Target, a DUF982 domain-containing protein from Mesorhizobium: MSEFLPLKVKFADGKSMIVGCLTDVELALEGQWRNPEAHAYREALRLVKAAKNGECRPTVAFAAFVTAAGQQRLLQTTSPSAALGIFDIMAASIKQ

Starting antibody Fv, with heavy (H:) and light (L:) chains each numbered sequentially: VH: EVQLQESGAELMKPGASVKISCKATGYTFTDNYMEWIKQRPGHSLEWIGEINIKKGRTYYNEKVKGKVTFTADASSNTAYMQLSSLTSEDSAVYYCAREEGPFGYWGQGTTLTVSS VL: DIELTQSPATLSVTPGDSVSLSCRASQSVNELLHWYQQKSHESPRLLIKYADQLESGIPSRFSGSGSGTDFTLSINSVETEDFGVYFCQQSIELPYTFGGGTKLDIK

In silico complex, binder last:
Amino acid sequence: MSEFLPLKVKFADGKSMIVGCLTDVELALEGQWRNPEAHAYREALRLVKAAKNGECRPTVAFAAFVTAAGQQRLLQTTSPSAALGIFDIMAASIKQ
Amino acid sequence: EVQLQESGAELMKPGASVKISCKATGYTFTDNYMEWIKQRPGHSLEWIGEINIKKGRTYYNEKVKGKVTFTADASSNTAYMQLSSLTSEDSAVYYCAREEGPFGYWGQGTTLTVSS
Amino acid sequence: DIELTQSPATLSVTPGDSVSLSCRASQSVNELLHWYQQKSHESPRLLIKYADQLESGIPSRFSGSGSGTDFTLSINSVETEDFGVYFCQQSIELPYTFGGGTKLDIK
């Protein structure tokens, strides 16, 4: 069952997956990222673990993941609705 | 239990260098970044920077670029901060802290006094 | 850099009063906002993490709220051991930054 607005992620090696729940976020963070040293990626890794342990809300971990994936241009959109949802999350979650 | 033990207070002259240590116990030293924070008397906390203990990679606040160097020794579970070309503006309490998102554990602080 | 503005700078209260301390960020930090207490001659102590999660060992009279740019630390029925300075800190981006602090004094 999807906990979040499903997102398509395409990794640096060309592989892709759909991310719609916390387990999907965890698996996606194990994929091939362009910069695994980026602060946003580091924070997404931490927040997924925190959310699994009940220390923050799953939506906080998802927002951190979207921010990290967006910064590294890993997010792909399959519809105008999905694009608007990604934009809203990124606008609320990350600043330059 | 997690503990961060810093080296003792330092009285230094302008132009000198000092190296402050932070010995970590109670956890796997390489699992977390170590943070360094400055607090001048009557002032707020100022983040100096951090070191990825596992990889040795460092990040410094732009305000301290060229002033500060972080190192770590995994065999002794000790992180170090070296301050160079000391001035009176460097007089402060310096904390190490373990980063886990927030800073969950702090050293006791090292007081540095720089005077003529 | 993200500026955190705390208000008021000083808050004078009598034990038993309930108080709220404000932290405002210059841009959204989502929920990556943490609160610390620093008593005279001591290191800071983590109170609240991720805006509203009470750190283990911290009394339940402390609570946090907020998201985005506006955050509040609340103390229900202040005790004498609560006097000191309270700082907020964001972890959404480097450089990490702290607020200027709110000093909680006895009236």

Every structure and binding outcome described here is computed rather than measured.

## Candidate 1

Does the H:Y33R, H:Y59R, H:G101R variant gain or lose affinity relative to the parent sequence, meaning the best design so far?

Result: It loses predicted affinity, so the starting design remains the parent. H:Tyr33 originally rests against target Arg42, and H:Gly101 lies near target Arg46. The variant cannot be placed reliably, but its new arginines may repel those two.

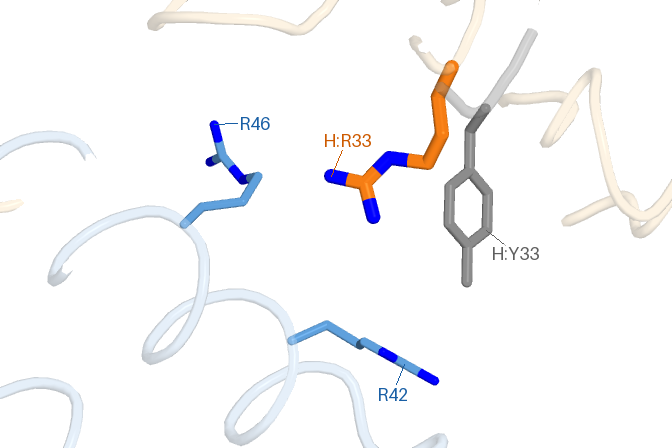
H:Y33R near target Arg42 and Arg46, with the old side chain gray, the new one orange and target residues blue. Dashes in these pictures mark polar contacts in a single prediction; some don't hold up in repeat predictions, and the text doesn't count them.

## Candidate 2

Is the H:E99D, L:Q53K, L:Y96D variant better than, worse than or the same as the parent sequence?

Result: Far worse in predicted binding. In the parent, H:Glu99 forms salt bridges with target Arg42 and Arg46, and L:Tyr96 hydrogen-bonds to target His39. Shorter aspartates may not reach these partners.

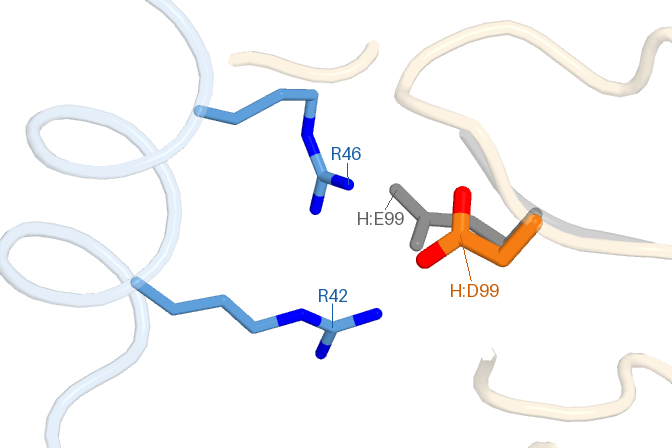
H:E99D overlaid on the parent pose, with target Arg42 and Arg46.

## Candidate 3

Do L:K49H and L:Q53M strengthen binding?

Result: No, predicted binding gets weaker. Framework residue L:Lys49 has no stable target contact, while L:Gln53 lies against target Glu55. These contacts do not explain the loss.

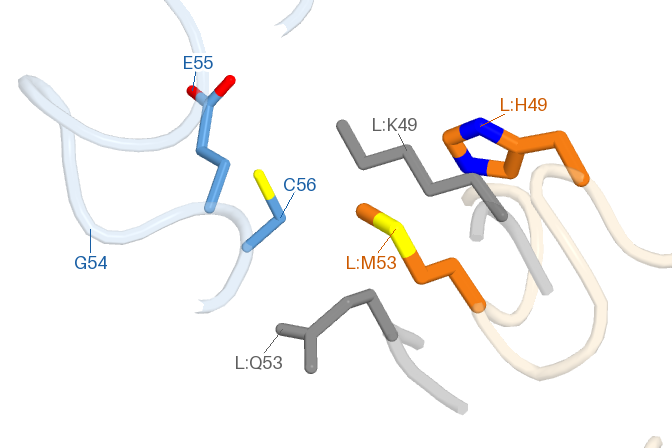
L:Q53M and L:K49H, with target Gly54, Glu55 and Cys56.

## Candidate 4

Do L:S28T and L:D52L raise or lower affinity?

Result: Predicted affinity falls sharply. L:Ser28 only grazes the target, whereas L:Asp52 forms a salt bridge with target Arg57. Leucine cannot keep that pairing, which may contribute.

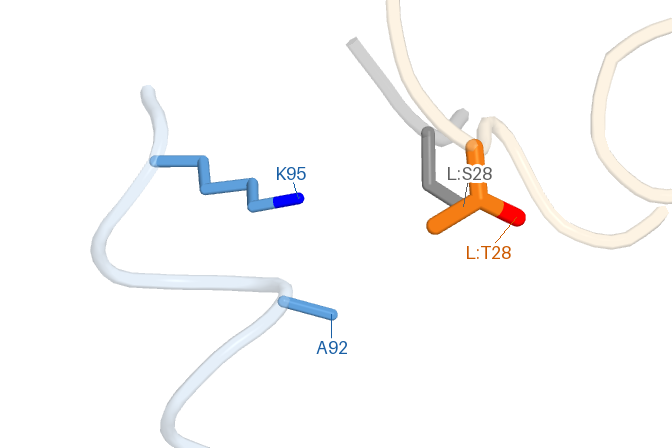
L:S28T, with target Ala92 and Lys95.

## Candidate 5

Is binding better, worse or the same with L:L32V, L:K49L and L:S91T?

Result: It is predicted to be much worse. L:Leu32 nestles against target Glu43 and Leu47, and L:Ser91 skims target His39 and Glu43. Valine may leave a gap against this helix, while threonine may crowd it.

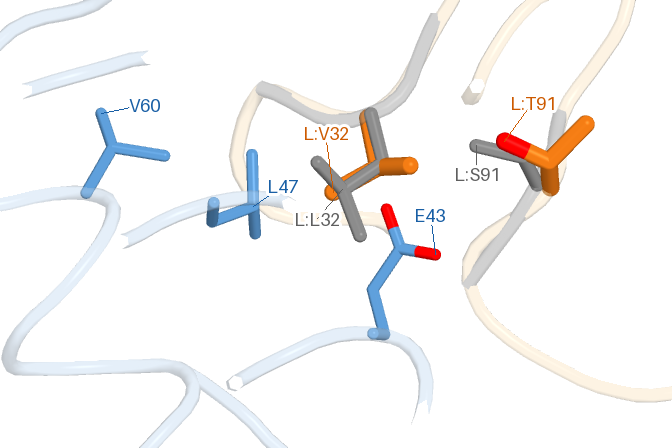
L:L32V and L:S91T overlaid on the parent pose, with target Glu43, Leu47 and Val60.

## Candidate 6

Does combining H:Y33M, H:Y59F and L:D52E strengthen binding?

Result: No, modelled binding is far weaker. Methionine lacks the flat ring that H:Tyr33 offers target Arg42. L:Glu52 keeps its charge, but its extra length could misalign the salt bridge to target Arg57.

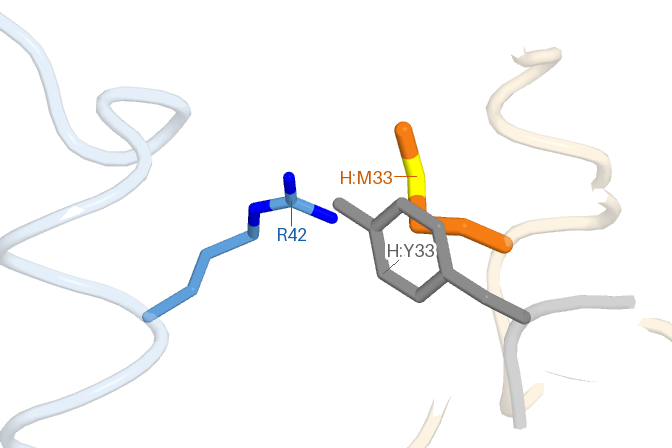
H:Y33M, with target Arg42.

## Candidate 7

Does the H:E99D, H:G101D, L:N30W variant gain or lose affinity?

Result: It loses a great deal of predicted affinity. Shortening H:Glu99 again puts its bridges to target Arg42 and Arg46 at risk. Tryptophan may also be too bulky where L:Asn30 brushes target Ala92 and Ser93.

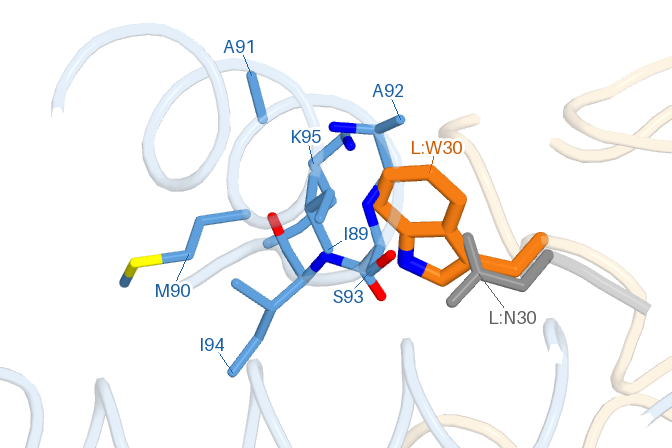
L:N30W overlaid on the parent pose, with target Ile89 through Lys95.

## Candidate 8

How does the H:E35D, H:G101I, L:S28N variant compare with the parent sequence?

Result: Its computed binding is far worse. Aspartate may be too short to preserve the salt bridge from H:Glu35 to target Arg42, and isoleucine adds bulk where H:Gly101 approaches target Arg46.

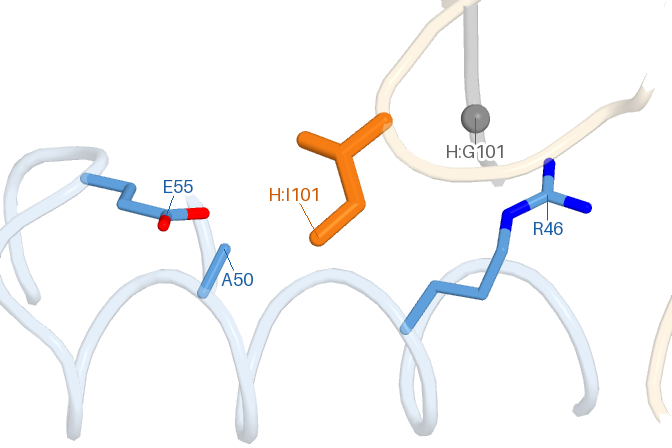
H:G101I, with target Arg46, Ala50 and Glu55.

## Candidate 9

Do H:Y33P and L:L94Q tighten binding?

Result: No, binding is expected to weaken greatly. Proline removes the ring lying against target Arg42 and may distort the backbone. Polar glutamine may cover target His39 less well than L:Leu94 does.

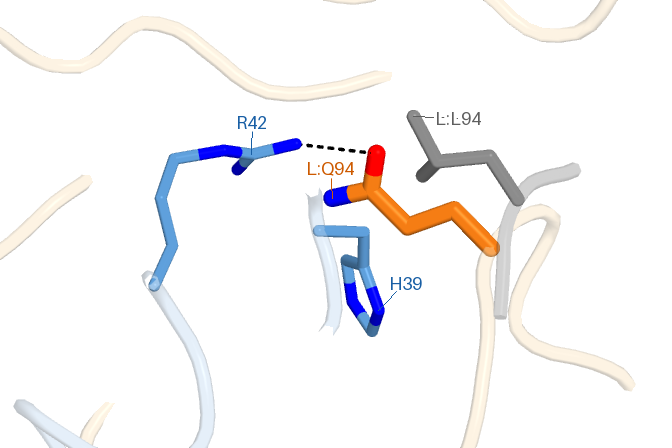
L:L94Q, with target His39 and Arg42.

## Candidate 10

Is affinity gained or lost with H:Y33E and L:K49R?

Result: A large loss is predicted. Glutamate could in principle pair with target Arg42, yet no dependable binding pose emerges. The H:Tyr33 ring may matter more than charge, though the framework mutation could also be responsible.

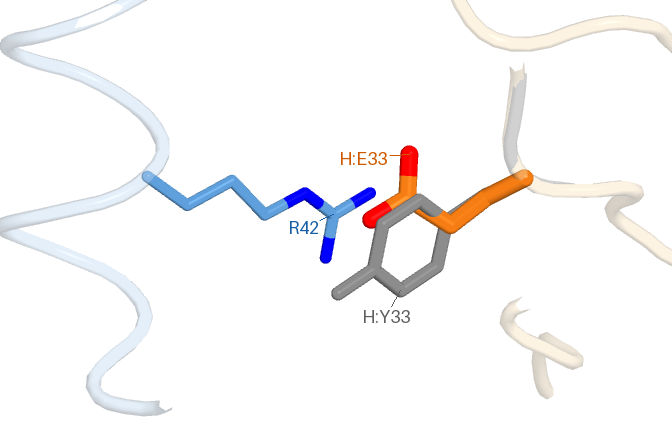
H:Y33E overlaid on the parent pose, with target Arg42.

## Candidate 11

Do L:N30Q and L:D52V make binding better, worse or no different?

Result: Far worse, by prediction. L:Asn30 has only glancing contact with target Ala92 and Ser93, while valine cannot replace the charge of L:Asp52 opposite target Arg57. The two effects cannot be separated here.

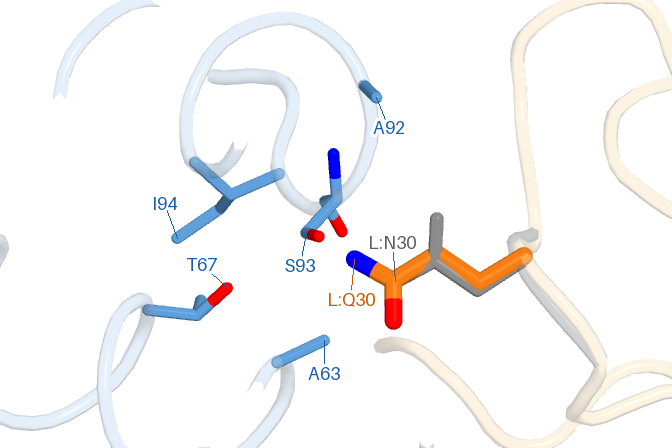
L:N30Q overlaid on the parent pose, with target Ala63, Thr67 and Ser93.

## Candidate 12

Do H:F103L and L:Y96L strengthen binding?

Result: Yes, predicted binding strengthens, and this becomes the parent sequence. L:Leu96 still rests against target His39, without tyrosine's hydrogen bond. Neither H:Phe103 nor H:Leu103 steadily touches the target.

Elsewhere, hydrogen bonds appear from H:Tyr59 to target Glu37, L:Asn30 to target Thr67 and L:Tyr50 to target Glu43. L:Glu31 loses its salt bridge to target Arg57, and L:Gln53 eases off target Glu55. The smaller side chains may let the antibody settle differently, although neither mutation can be credited alone.

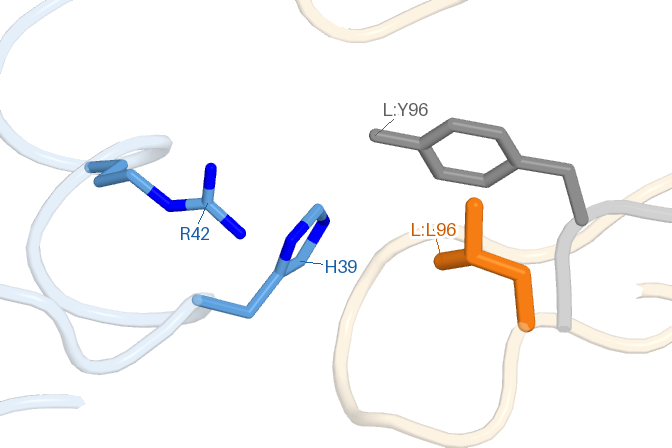
L:Y96L, with target His39 and Arg42.

## Candidate 13

Does the L:N30Y, L:I92L variant gain or lose affinity?

Result: Predicted affinity drops steeply. In the new parent, L:Asn30 hydrogen-bonds to target Thr67 and Ser93, and L:Ile92 leans on that same threonine. A large ring and altered branching may disturb this fit.

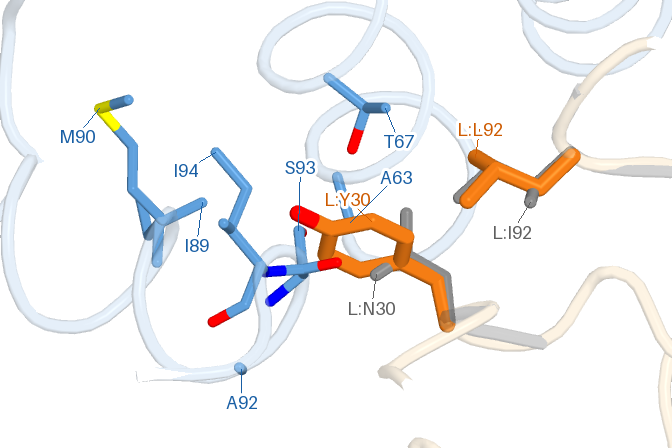
L:N30Y and L:I92L overlaid on the parent pose, with target Ala63, Thr67 and Ser93.

## Candidate 14

Is the H:N52L, H:G101K, L:L32S variant a better, worse or equal binder?

Result: Much worse, as modelled. Lysine brings positive charge near target Arg46, and serine probably gives up the packing of L:Leu32 against target Glu43 and Leu47. H:N52L also removes a polar group near target Glu37.

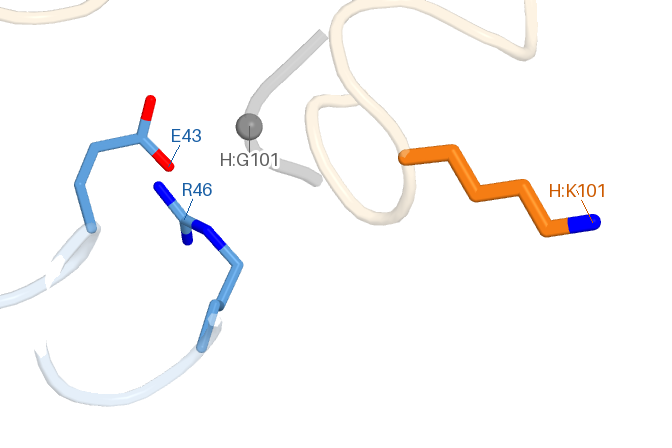
H:G101K overlaid on the parent pose, with target Glu43 and Arg46.

## Candidate 15

Do H:I53P, H:E100D and L:N30Q strengthen binding?

Result: Yes, binding is predicted to strengthen, and all three are carried forward. L:Gln30 keeps the hydrogen bonds to target Thr67 and Ser93 and also reaches target Ala63. Like their predecessors, H:Pro53 has no stable contact and H:Asp100 only brushes target Arg46. H:Asn52 replaces H:Tyr59 in hydrogen-bonding to target Glu37, while L:Ile92 loosens from target Thr67.

Glutamine's longer reach plausibly helps. However, L:N30Q also appears in the unsuccessful candidate 11, so the accompanying mutations matter.

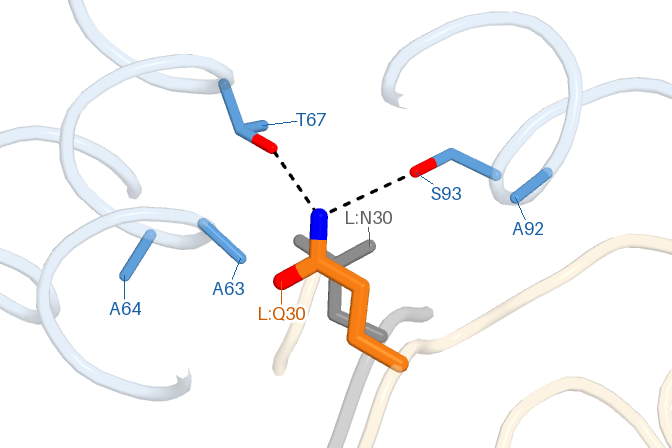
L:N30Q, with target Ala63, Ala64, Thr67, Ala92 and Ser93.

## Candidate 16

Do H:K55R, H:G101E and L:E31S raise or lower affinity?

Result: They greatly lower computed affinity. In the parent, H:Lys55 pairs with target Glu37, while L:Glu31 touches target Val60 and again bridges to target Arg57. Both pairings may suffer, and glutamate may not fit in place of H:Gly101.

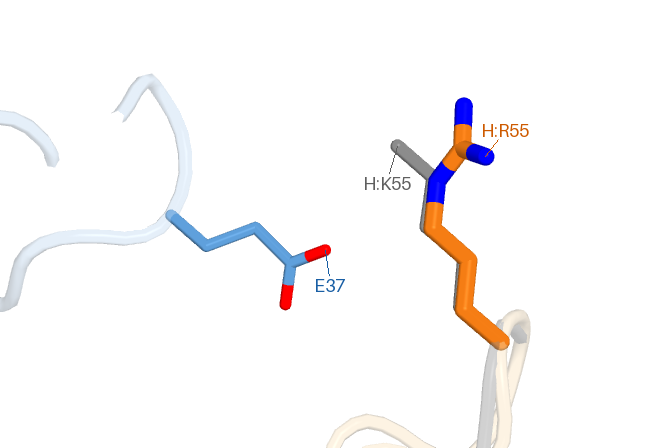
H:K55R overlaid on the parent pose, with target Glu37.

## Candidate 17

Is binding better, worse or the same with H:Y59Q, L:Q53M and L:I92Y?

Result: Predicted binding is better, making this the parent sequence. L:Met53 and L:Tyr92 turn glancing contacts into packing against target Glu55 and Thr67, respectively. H:Gln59, like the tyrosine it replaces, has no lasting contact. L:Tyr50 gains a hydrogen bond to target Arg46.

Closer packing may explain the gain, although L:Q53M also features in candidate 3's loss. L:Asp52 gives up its salt bridge to target Arg57, so that bridge alone may not explain candidates 4, 6 and 11.

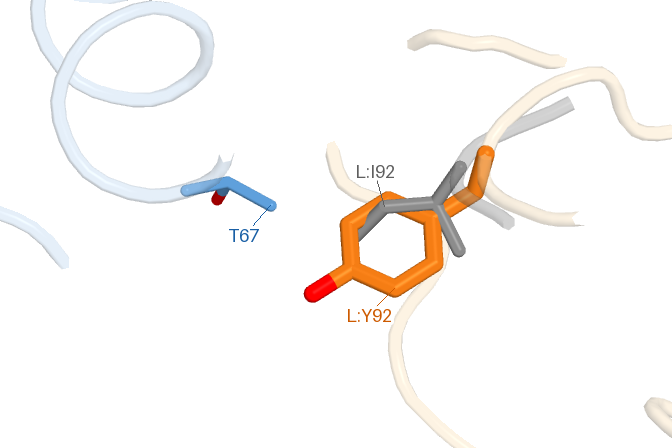
L:I92Y, with target Thr67.

## Candidate 18

Do H:Y33K, L:Q30K and L:Y50I strengthen binding?

Result: No, predicted binding gets far weaker. In the parent, H:Tyr33 hydrogen-bonds to target Glu37 and Arg42, L:Gln30 to target Thr67, and L:Tyr50 to target Glu43 and Arg46. All three also provide packing, a double role their replacements probably cannot fill.

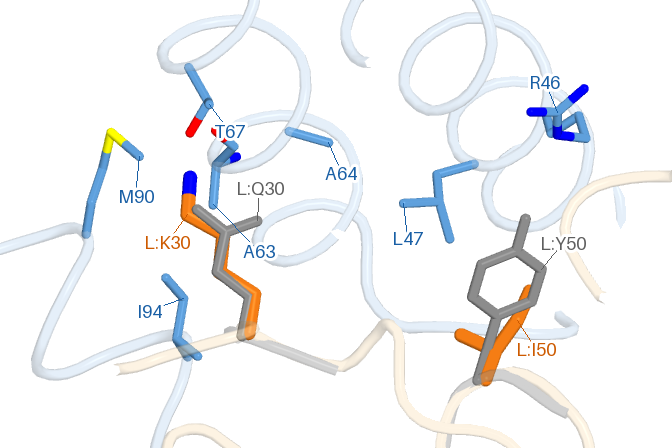
L:Y50I and L:Q30K overlaid on the parent pose, with target Arg46, Leu47, Ala63 and Thr67.

## What this target wants

Candidate 17 is the best overall and includes the mutations from candidates 12 and 15: VH: EVQLQESGAELMKPGASVKISCKATGYTFTDNYMEWIKQRPGHSLEWIGEINPKKGRTQYNEKVKGKVTFTADASSNTAYMQLSSLTSEDSAVYYCAREDGPLGYWGQGTTLTVSS VL: DIELTQSPATLSVTPGDSVSLSCRASQSVQELLHWYQQKSHESPRLLIKYADMLESGIPSRFSGSGSGTDFTLSINSVETEDFGVYFCQQSYELPLTFGGGTKLDIK

It is predicted to bind far better than the starting design, with moderate confidence in the modelled interface.

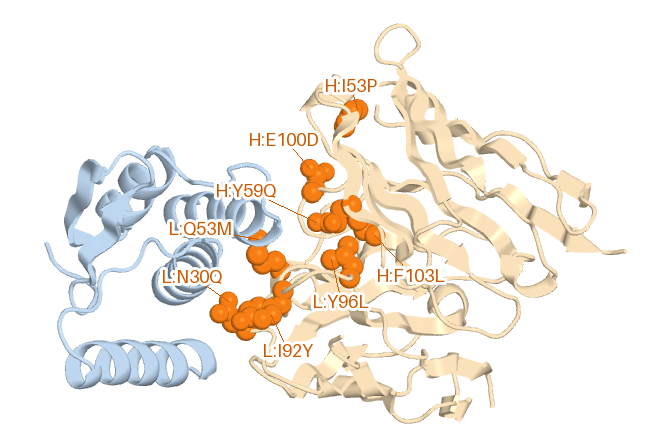
The final complex, with the target pale blue, the binder pale orange and side chains changed from the start as orange spheres.

On the heavy chain, the predictions favor complementary charges: acidic H:Glu50 and H:Glu99 at target Arg42, with H:Glu99 also reaching target Arg46, and basic H:Lys55 and H:Arg57 at the target's loop residue Glu37. H:Asn52 and aromatic H:Tyr33 add hydrogen bonds.

On the light chain, they favor close packing against the target's helices: L:Leu32 and L:Tyr50 at target Glu43 and Leu47, L:Leu94 at target His39, and an amide (L:Gln30) and a ring (L:Tyr92) at target Thr67.

They disfavor replacing H:Tyr33, L:Tyr50 or L:Asp52, shortening H:Glu99 or L:Leu32, enlarging H:Gly101, and putting an aromatic residue or lysine in place of L:Gln30. These remain inferences, because every candidate combines mutations and none of the losing ones yields a reliable pose.